The target is UPF0235 protein GH146_00215.

Target sequence: MRLQETAQGVVLDVYVKPNSKEFRLELDEGELVVLCREAPVKGKVNKELLKKFSRLFGRKVELVSGFTSRQKKFLISDIEVDEVNRILASASNTR

Starting nanobody, numbered sequentially along the chain: DVQLVESGGGLVQAGGSLRVSCAASGRISDEYAFGWFRQAPGKEREFVAAISLDLGITYYADSVKGRFTISRDSAKNTVYLQMNSLKPEDTAVYYCAAKEALSFRELPLAGKYDYWGQGTQVTVSS

Predicted complex (target, then binder):
């Protein structure tokens, strides 16, 4: 999982699995995998991810690459890398 | 409106286990977060654990990590707190709370929750 600090915030790399029964974050060998409920059509996955991440981090979130790819990058505005890591560690419970 | 009813409190010896439940009714969406808080006599209410099912989050106060487990049965709209390895300092009234659309930072903040149950007493004897 790569987090890049920028002047505007943190860039988060994710791999997306669409058509899931529930929204969920998983860490798989250090990679962030996001299970999305929406089908991968007409930007529905992107819309779901923007909504969920904005709520999760409590910040503005923008999709900055991977609009039609399962590998996506999001900018989370006005946040520190340490806070992003703390949230992801708590949200990514794999047993 | 959302209504919350806690149950399952009681007296248990130190080292024992107890499960408390929070039955939720009313207009509950998948975006609701549920929190457990507790208050001992003469102390302020403190955060215990929270769950946000639609975000896939469980979160615990440091004092209960590894001993307590929060879970939710969506079919029954019931939230559970399984308390293991109980200590006398866990003695308190346990309250269930709920609020739609909480962010991660808001989960431990009692002031962010709108709906509260009446509480269930947990007493841990030495």
């Amino acid at each position: 999982m790569r987090l890049q600090e920028t002047a505007q915030g943190v860039v988060l790399d994710v791999y997306v699995k669409p058509n899931s029964k529930e929204f969920r974050l998983e860490l798989d060998e250090g990679e962030l995998v996001v299970l999305c409920r929406e089908a991968p059509v007409k930007g529905k996955v992107n819309k779901e991810l923007l909504k969920k991440f904005s709520r999760l981090f409590g910040r503005k979130v923008e999709l900055v690459s991977g609009f039609t790819s399962r590998q996506k990058k999001f900018l989370i505005s006005d946040i520190e890398v340490d806070e992003v890591n703390r949230i992801l560690a708590s949200a990514s419970n794999t047993r | 409106d959302v209504q919350l009813v806690e149950s399952g409190g009681g007296l248990v010896q130190a080292g024992g286990s107890l499960r408390v439940s929070c039955a939720a009714s009313g207009r509950i969406s998948d975006e609701y977060a549920f929190g457990w808080f507790r208050q001992a006599p003469g102390k302020e209410r403190e955060f215990v654990a929270a769950i946000s099912l639609d975000l896939g989050i469980t979160y615990y106060a440091d004092s209960v990590k590894g001993r307590f487990t929060i879970s939710r049965d969506s079919a029954k709209n019931t939230v559970y707190l399984q308390m293991n390895s109980l200590k006398p300092e866990d003695t308190a009234v346990y309250y269930c709370a709920a609020k739609e659309a909480l962010s991660f930072r808001e989960l431990p903040l009692a002031g962010k929750y709108d709906y509260w149950g009446q509480g269930t007493q947990v007493t841990v004897s030495s």

All structures and binding effects here are computed predictions, not measurements.

## G56Y in CDR2

Binder G56 only grazes target A91. What does G56Y do to predicted affinity?

Result: It lowers it sharply. The variant has no reliable modelled pose, so there are no new contacts to inspect. A large ring may be hard to fit where glycine sat.

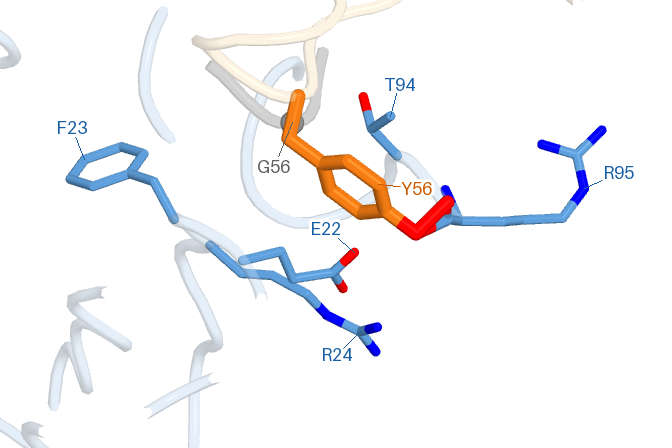
G56Y near target E22, F23 and R24, with the old residue in gray, the new one in orange and the target's residues in blue. In every panel, a dashed line is a polar contact in that particular model; the text counts only contacts that most of the models share.

## D54Q in CDR2

Binder D54 forms salt bridges with K52 and R55 on a target helix. Does D54Q favor or disfavor predicted binding?

Result: It strongly disfavors it, and no convincing pose emerges. Glutamine is longer and neutral, so it probably cannot replace a carboxylate facing two positive side chains.

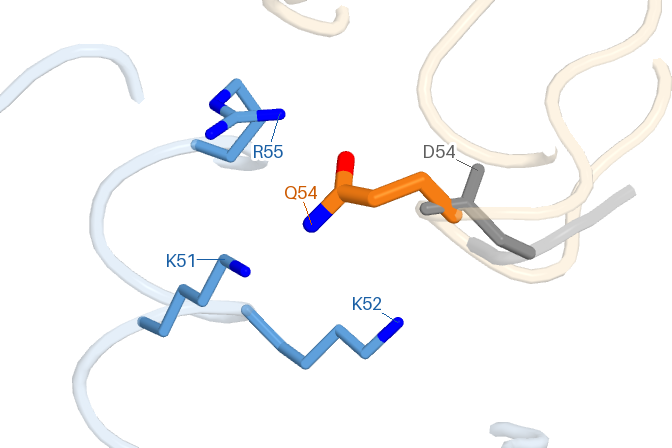
D54Q with target K51, K52 and R55.

## F104R in CDR3

Binder F104 packs against target I87 and S90 and shares a backbone hydrogen bond with target L56. Does F104R send predicted binding up, down or nowhere?

Result: Far down, with the binder's placement left uncertain. The ring likely supplies a hydrophobic anchor that charged, flexible arginine cannot.

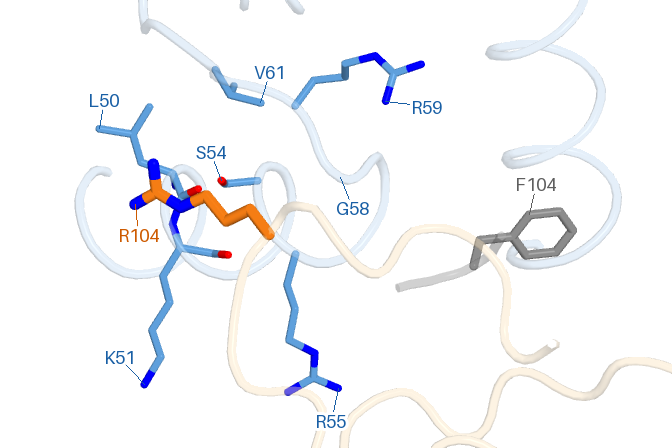
F104R, laid onto the earlier design's pose, with target R55, G58 and R59.

## G56L in CDR2

Binder G56 makes just a glancing contact with target A91. Is predicted binding lower or higher after G56L?

Result: Much lower, again without a dependable pose. Together with tyrosine, leucine suggests that this spot is poorly suited to hydrophobic bulk.

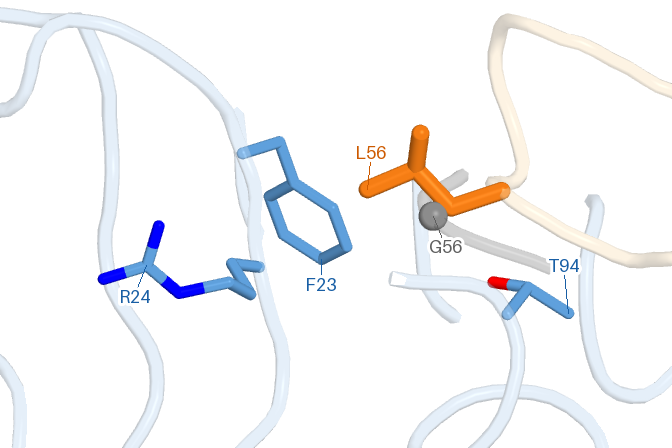
G56L with target F23, R24 and T94.

## I57L in CDR2

Binder I57 rests against target L56 and A91, both in helices. How does I57L look for binding?

Result: Unremarkable, with predicted binding about the same, so isoleucine stays. Leucine packs against target A91 but no longer L56, and binder E31 loses its salt bridge to target R55. Moving the branch on a similarly sized side chain seems to offer no net benefit.

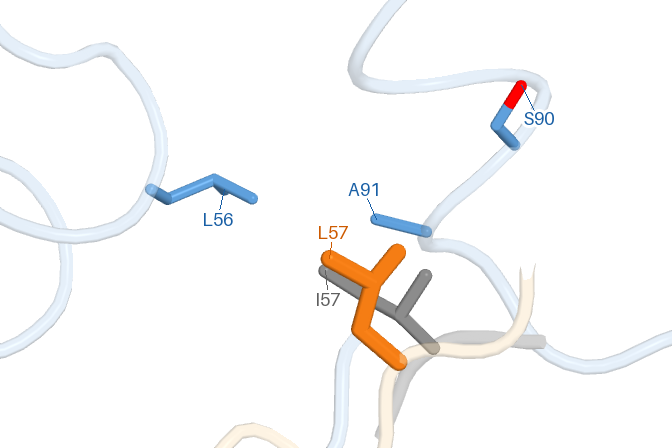
I57L with target L56, S90 and A91.

## S103R in CDR3

Binder S103 lightly brushes target R55, L56 and G58. Does S103R leave binding intact?

Result: No, it impairs predicted binding. Arginine only skims target R55. Binder L102 and F104 gain backbone hydrogen bonds to that residue, but F104 loses its bond to target L56, and binder E31 loses its packing and salt bridge with R55. A long, positive side chain may unsettle this already positive region.

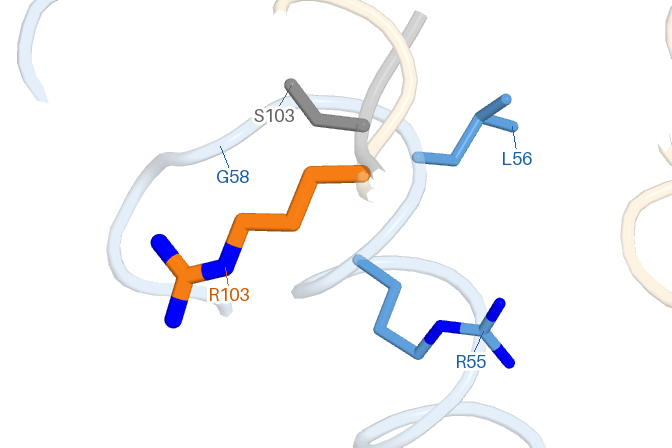
S103R with target R55, L56 and G58.

## G56N in CDR2

Binder G56 has no side chain and scarcely reaches target A91. What does G56N do to predicted affinity?

Result: It raises it, and this variant becomes the best design so far. Asparagine hydrogen-bonds to E22 and the backbone of F23 in a target loop, while its own backbone bonds to target T94.

There are trade-offs: binder D54 swaps its salt bridge with target K52 for packing, binder E31 stops packing on target R55, and binder I57 slips off target L56. A compact amide probably suits the loop's polar groups in a way tyrosine and leucine do not.

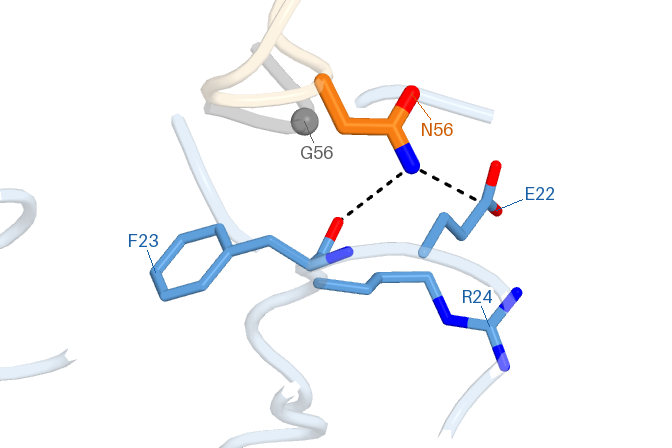
G56N with target E22, F23 and R24.

## L55G in CDR2

In the design carrying G56N, binder L55 nestles against target K52, R55 and L56. Does L55G favor or disfavor predicted binding?

Result: It heavily disfavors it, leaving no trustworthy pose. Lysine and arginine have hydrocarbon stems that leucine can cover. Glycine likely leaves that surface bare and may also loosen the loop.

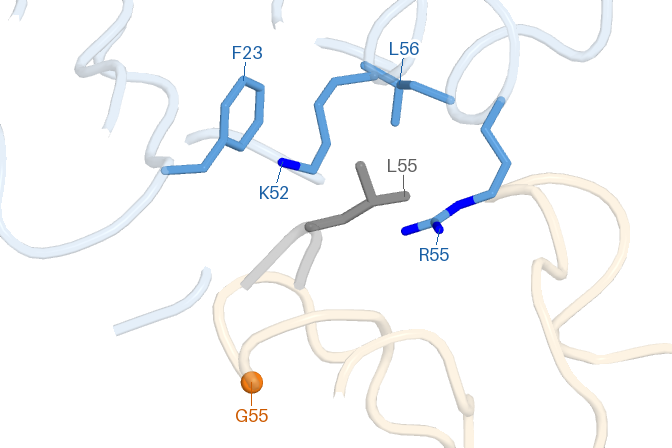
L55G, laid onto the earlier design's pose, with target F23, K52, R55 and L56.

## I57F in CDR2

Binder I57 now packs only against target A91. Up, down or flat: how does I57F affect predicted binding?

Result: Up, making G56N/I57F the best design so far. Phenylalanine keeps the contact with target A91 and regains target L56, and binder D30 picks up a salt bridge with target R37. The longer, nonpolar ring appears to span the two helices better than isoleucine does here.

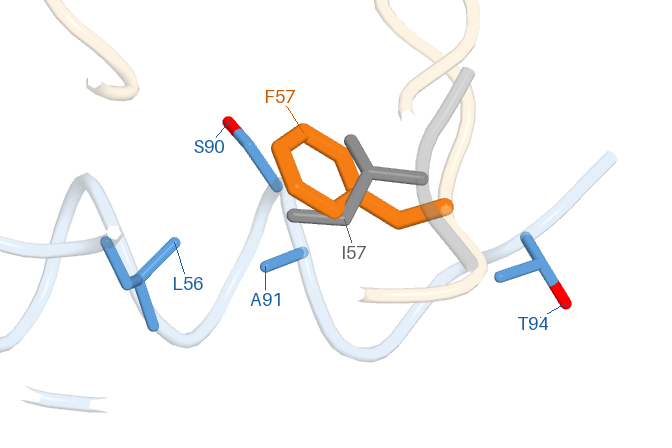
I57F with target L56, S90, A91 and T94.

## A101W in CDR3

Binder A101 sits at the edge of contact with target R55. Is predicted binding lower or higher after A101W?

Result: Far lower, so alanine stays. Tryptophan does pack against target R55, and the contacts alone do not explain the drop. Its bulk might strain CDR3.

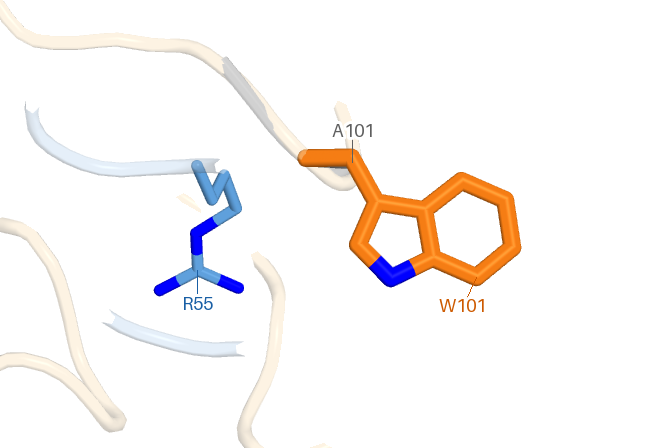
A101W with target R55.

## S103G in CDR3

Binder S103 lies just within reach of target R55, L56 and G58. How does S103G look for binding?

Result: Poor; predicted binding deteriorates. Glycine retains faint contact with target R55 and L56 but not G58. So small a change in contacts explains little, though glycine could make the loop beside binder F104 too flexible.

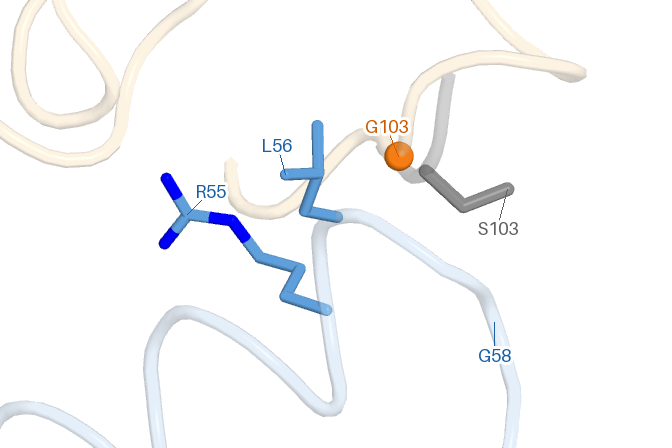
S103G with target R55, L56 and G58.

## N56V in CDR2

In the best design so far, binder N56 hydrogen-bonds to the backbone of target F23. Does N56V leave binding intact?

Result: No, it severely impairs predicted binding. The bond to F23 disappears, and valine's backbone bonds to target T94 instead. Binder D54 trades packing for a salt bridge with target K52, while binder Y59 loses its packing on target S90. Valine is close to asparagine in size, which suggests that the amide's chemistry matters.

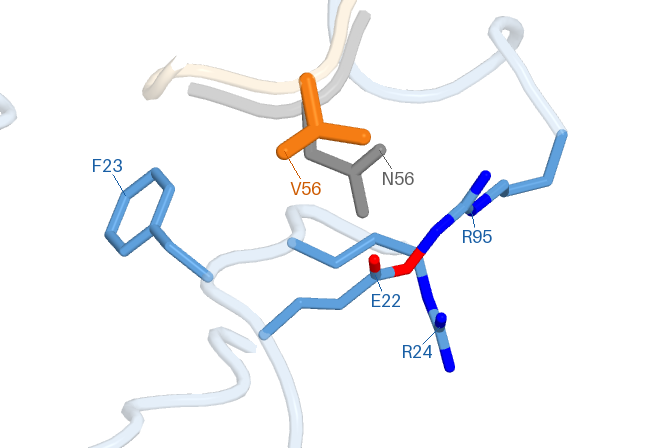
N56V with target E22, F23 and R24.

## L102Y in CDR3

Binder L102 makes only marginal contact with target R55. What does L102Y do to predicted affinity?

Result: It lowers it greatly. Tyrosine engages R55 no better, and binder L55 shifts its packing from target R55 to F23. The harm may be indirect, through a disturbed fit of CDR2.

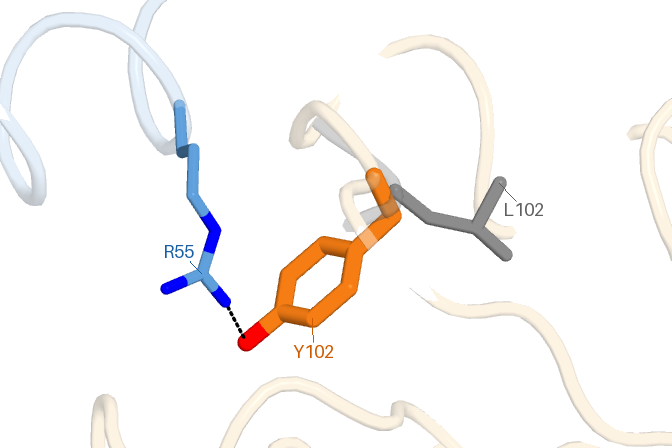
L102Y with target R55.

## L55F in CDR2

Binder L55 lies against target K52, R55 and L56. Does L55F favor or disfavor predicted binding?

Result: It strongly disfavors it. Phenylalanine keeps those contacts and adds target F23, and binder D54 regains its salt bridge with target K52. However, binder N56 loses its hydrogen bond to the F23 backbone, and binder Y59 comes off target S90. The ring probably displaces its neighbors. With glycine also faring badly, this site seems to need something of leucine's size.

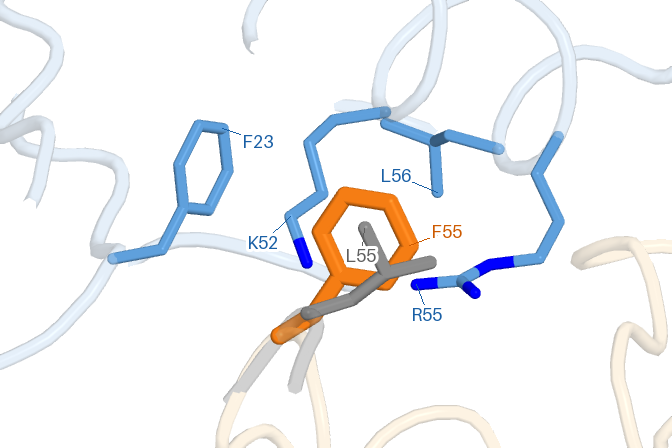
L55F with target F23, K52, R55 and L56.

## S103T in CDR3

Binder S103 has slight contacts with target R55, L56 and G58. Does S103T send predicted binding up, down or nowhere?

Result: Essentially nowhere, so serine stays. Threonine packs against target R55 and G58 without an evident payoff. Set beside arginine and glycine, it suggests that a small, hydroxyl-bearing side chain suits this position.

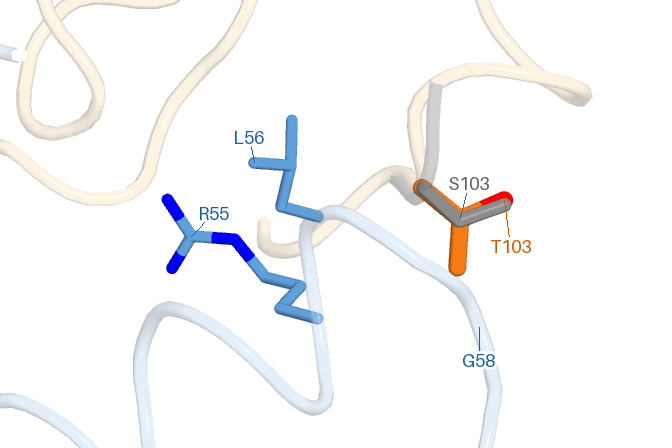
S103T with target R55, L56 and G58.

## D54S in CDR2

Binder D54 now packs against target K52 and forms a salt bridge with target R55. Is predicted binding lower or higher after D54S?

Result: Lower. Both contacts give way to a backbone hydrogen bond with target K52. Serine and glutamine differ in length but are both neutral, which points to aspartate's charge as the useful feature.

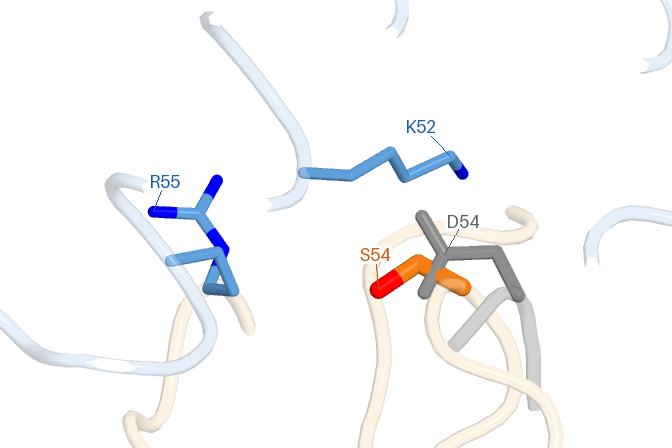
D54S with target K52 and R55.

## E31Y in CDR1

Binder E31 forms a salt bridge with target K51. How does E31Y look for binding?

Result: Poor, with predicted binding weaker. Tyrosine hydrogen-bonds to target K51 and packs against it, but the charge pairing is gone, as is the salt bridge between binder D30 and target R37. The new contacts apparently cannot make up for these losses.

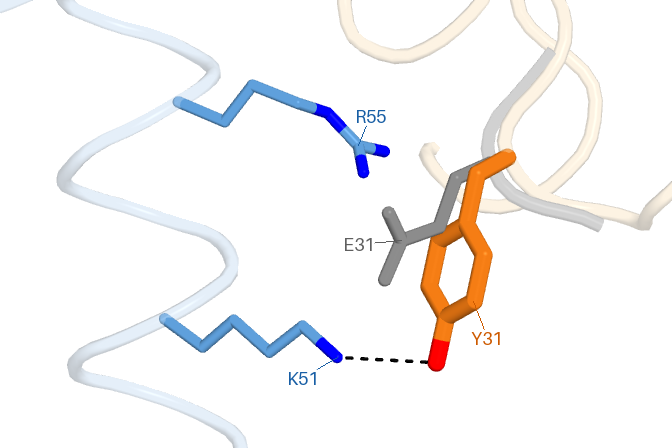
E31Y with target K51 and R55.

## F57Y in CDR2

Binder F57 packs against target L56 and A91. Does F57Y leave binding intact?

Result: No, predicted binding falls steeply. Tyrosine packs against the same residues, so the contacts do not reveal why. One possibility is that its hydroxyl is crowded or buried without a hydrogen-bonding partner.

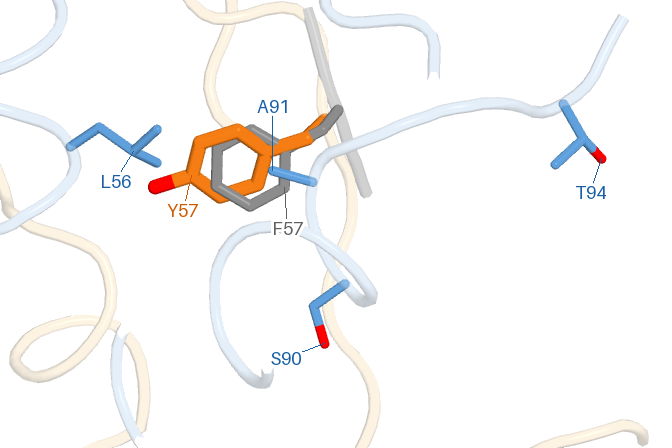
F57Y with target L56, S90, A91 and T94.

## What this target wants

The best design overall carries G56N/I57F. It has a confidently modelled interface and is predicted to bind far better than the starting nanobody.

Final sequence: DVQLVESGGGLVQAGGSLRVSCAASGRISDEYAFGWFRQAPGKEREFVAAISLDLNFTYYADSVKGRFTISRDSAKNTVYLQMNSLKPEDTAVYYCAAKEALSFRELPLAGKYDYWGQGTQVTVSS

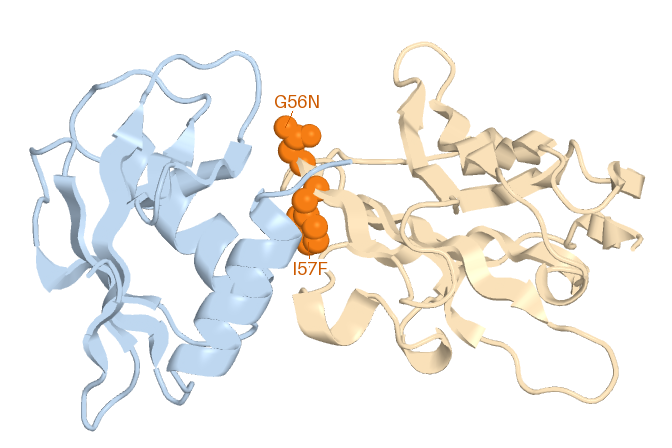
The final complex, with the target in pale blue, the binder in pale orange and the side chains changed by G56N/I57F as orange spheres.

The predictions favor acidic side chains facing the target's basic ones. Binder E31 pairs with target K51 and binder D54 with target R55, and every neutral replacement tried at these positions weakens predicted binding. Binder D30 also pairs with target R37, and binder R105 with target E83 despite lying near the like charge of target R59, though neither position is tested by mutation.

They also favor well-fitted hydrophobic groups against the target's helices: leucine at binder position 55 against target K52, R55 and L56, phenylalanine at 57 against target L56 and A91, and phenylalanine at 104 against target L56, I87 and S90. Binder Y59 adds packing on target S90. Binder position 56 does best with asparagine, which can hydrogen-bond to the backbone of target F23, and position 103 with serine or threonine.

The changes to avoid, by these predictions, are hydrophobic or aromatic side chains at binder position 56, glycine or phenylalanine at 55, tyrosine at 57, large rings at 101 and 102, glycine at 103, and arginine at 103 or 104. Extra contact alone is a poor guide here, since the modelled interface rewards a close match in size and chemistry.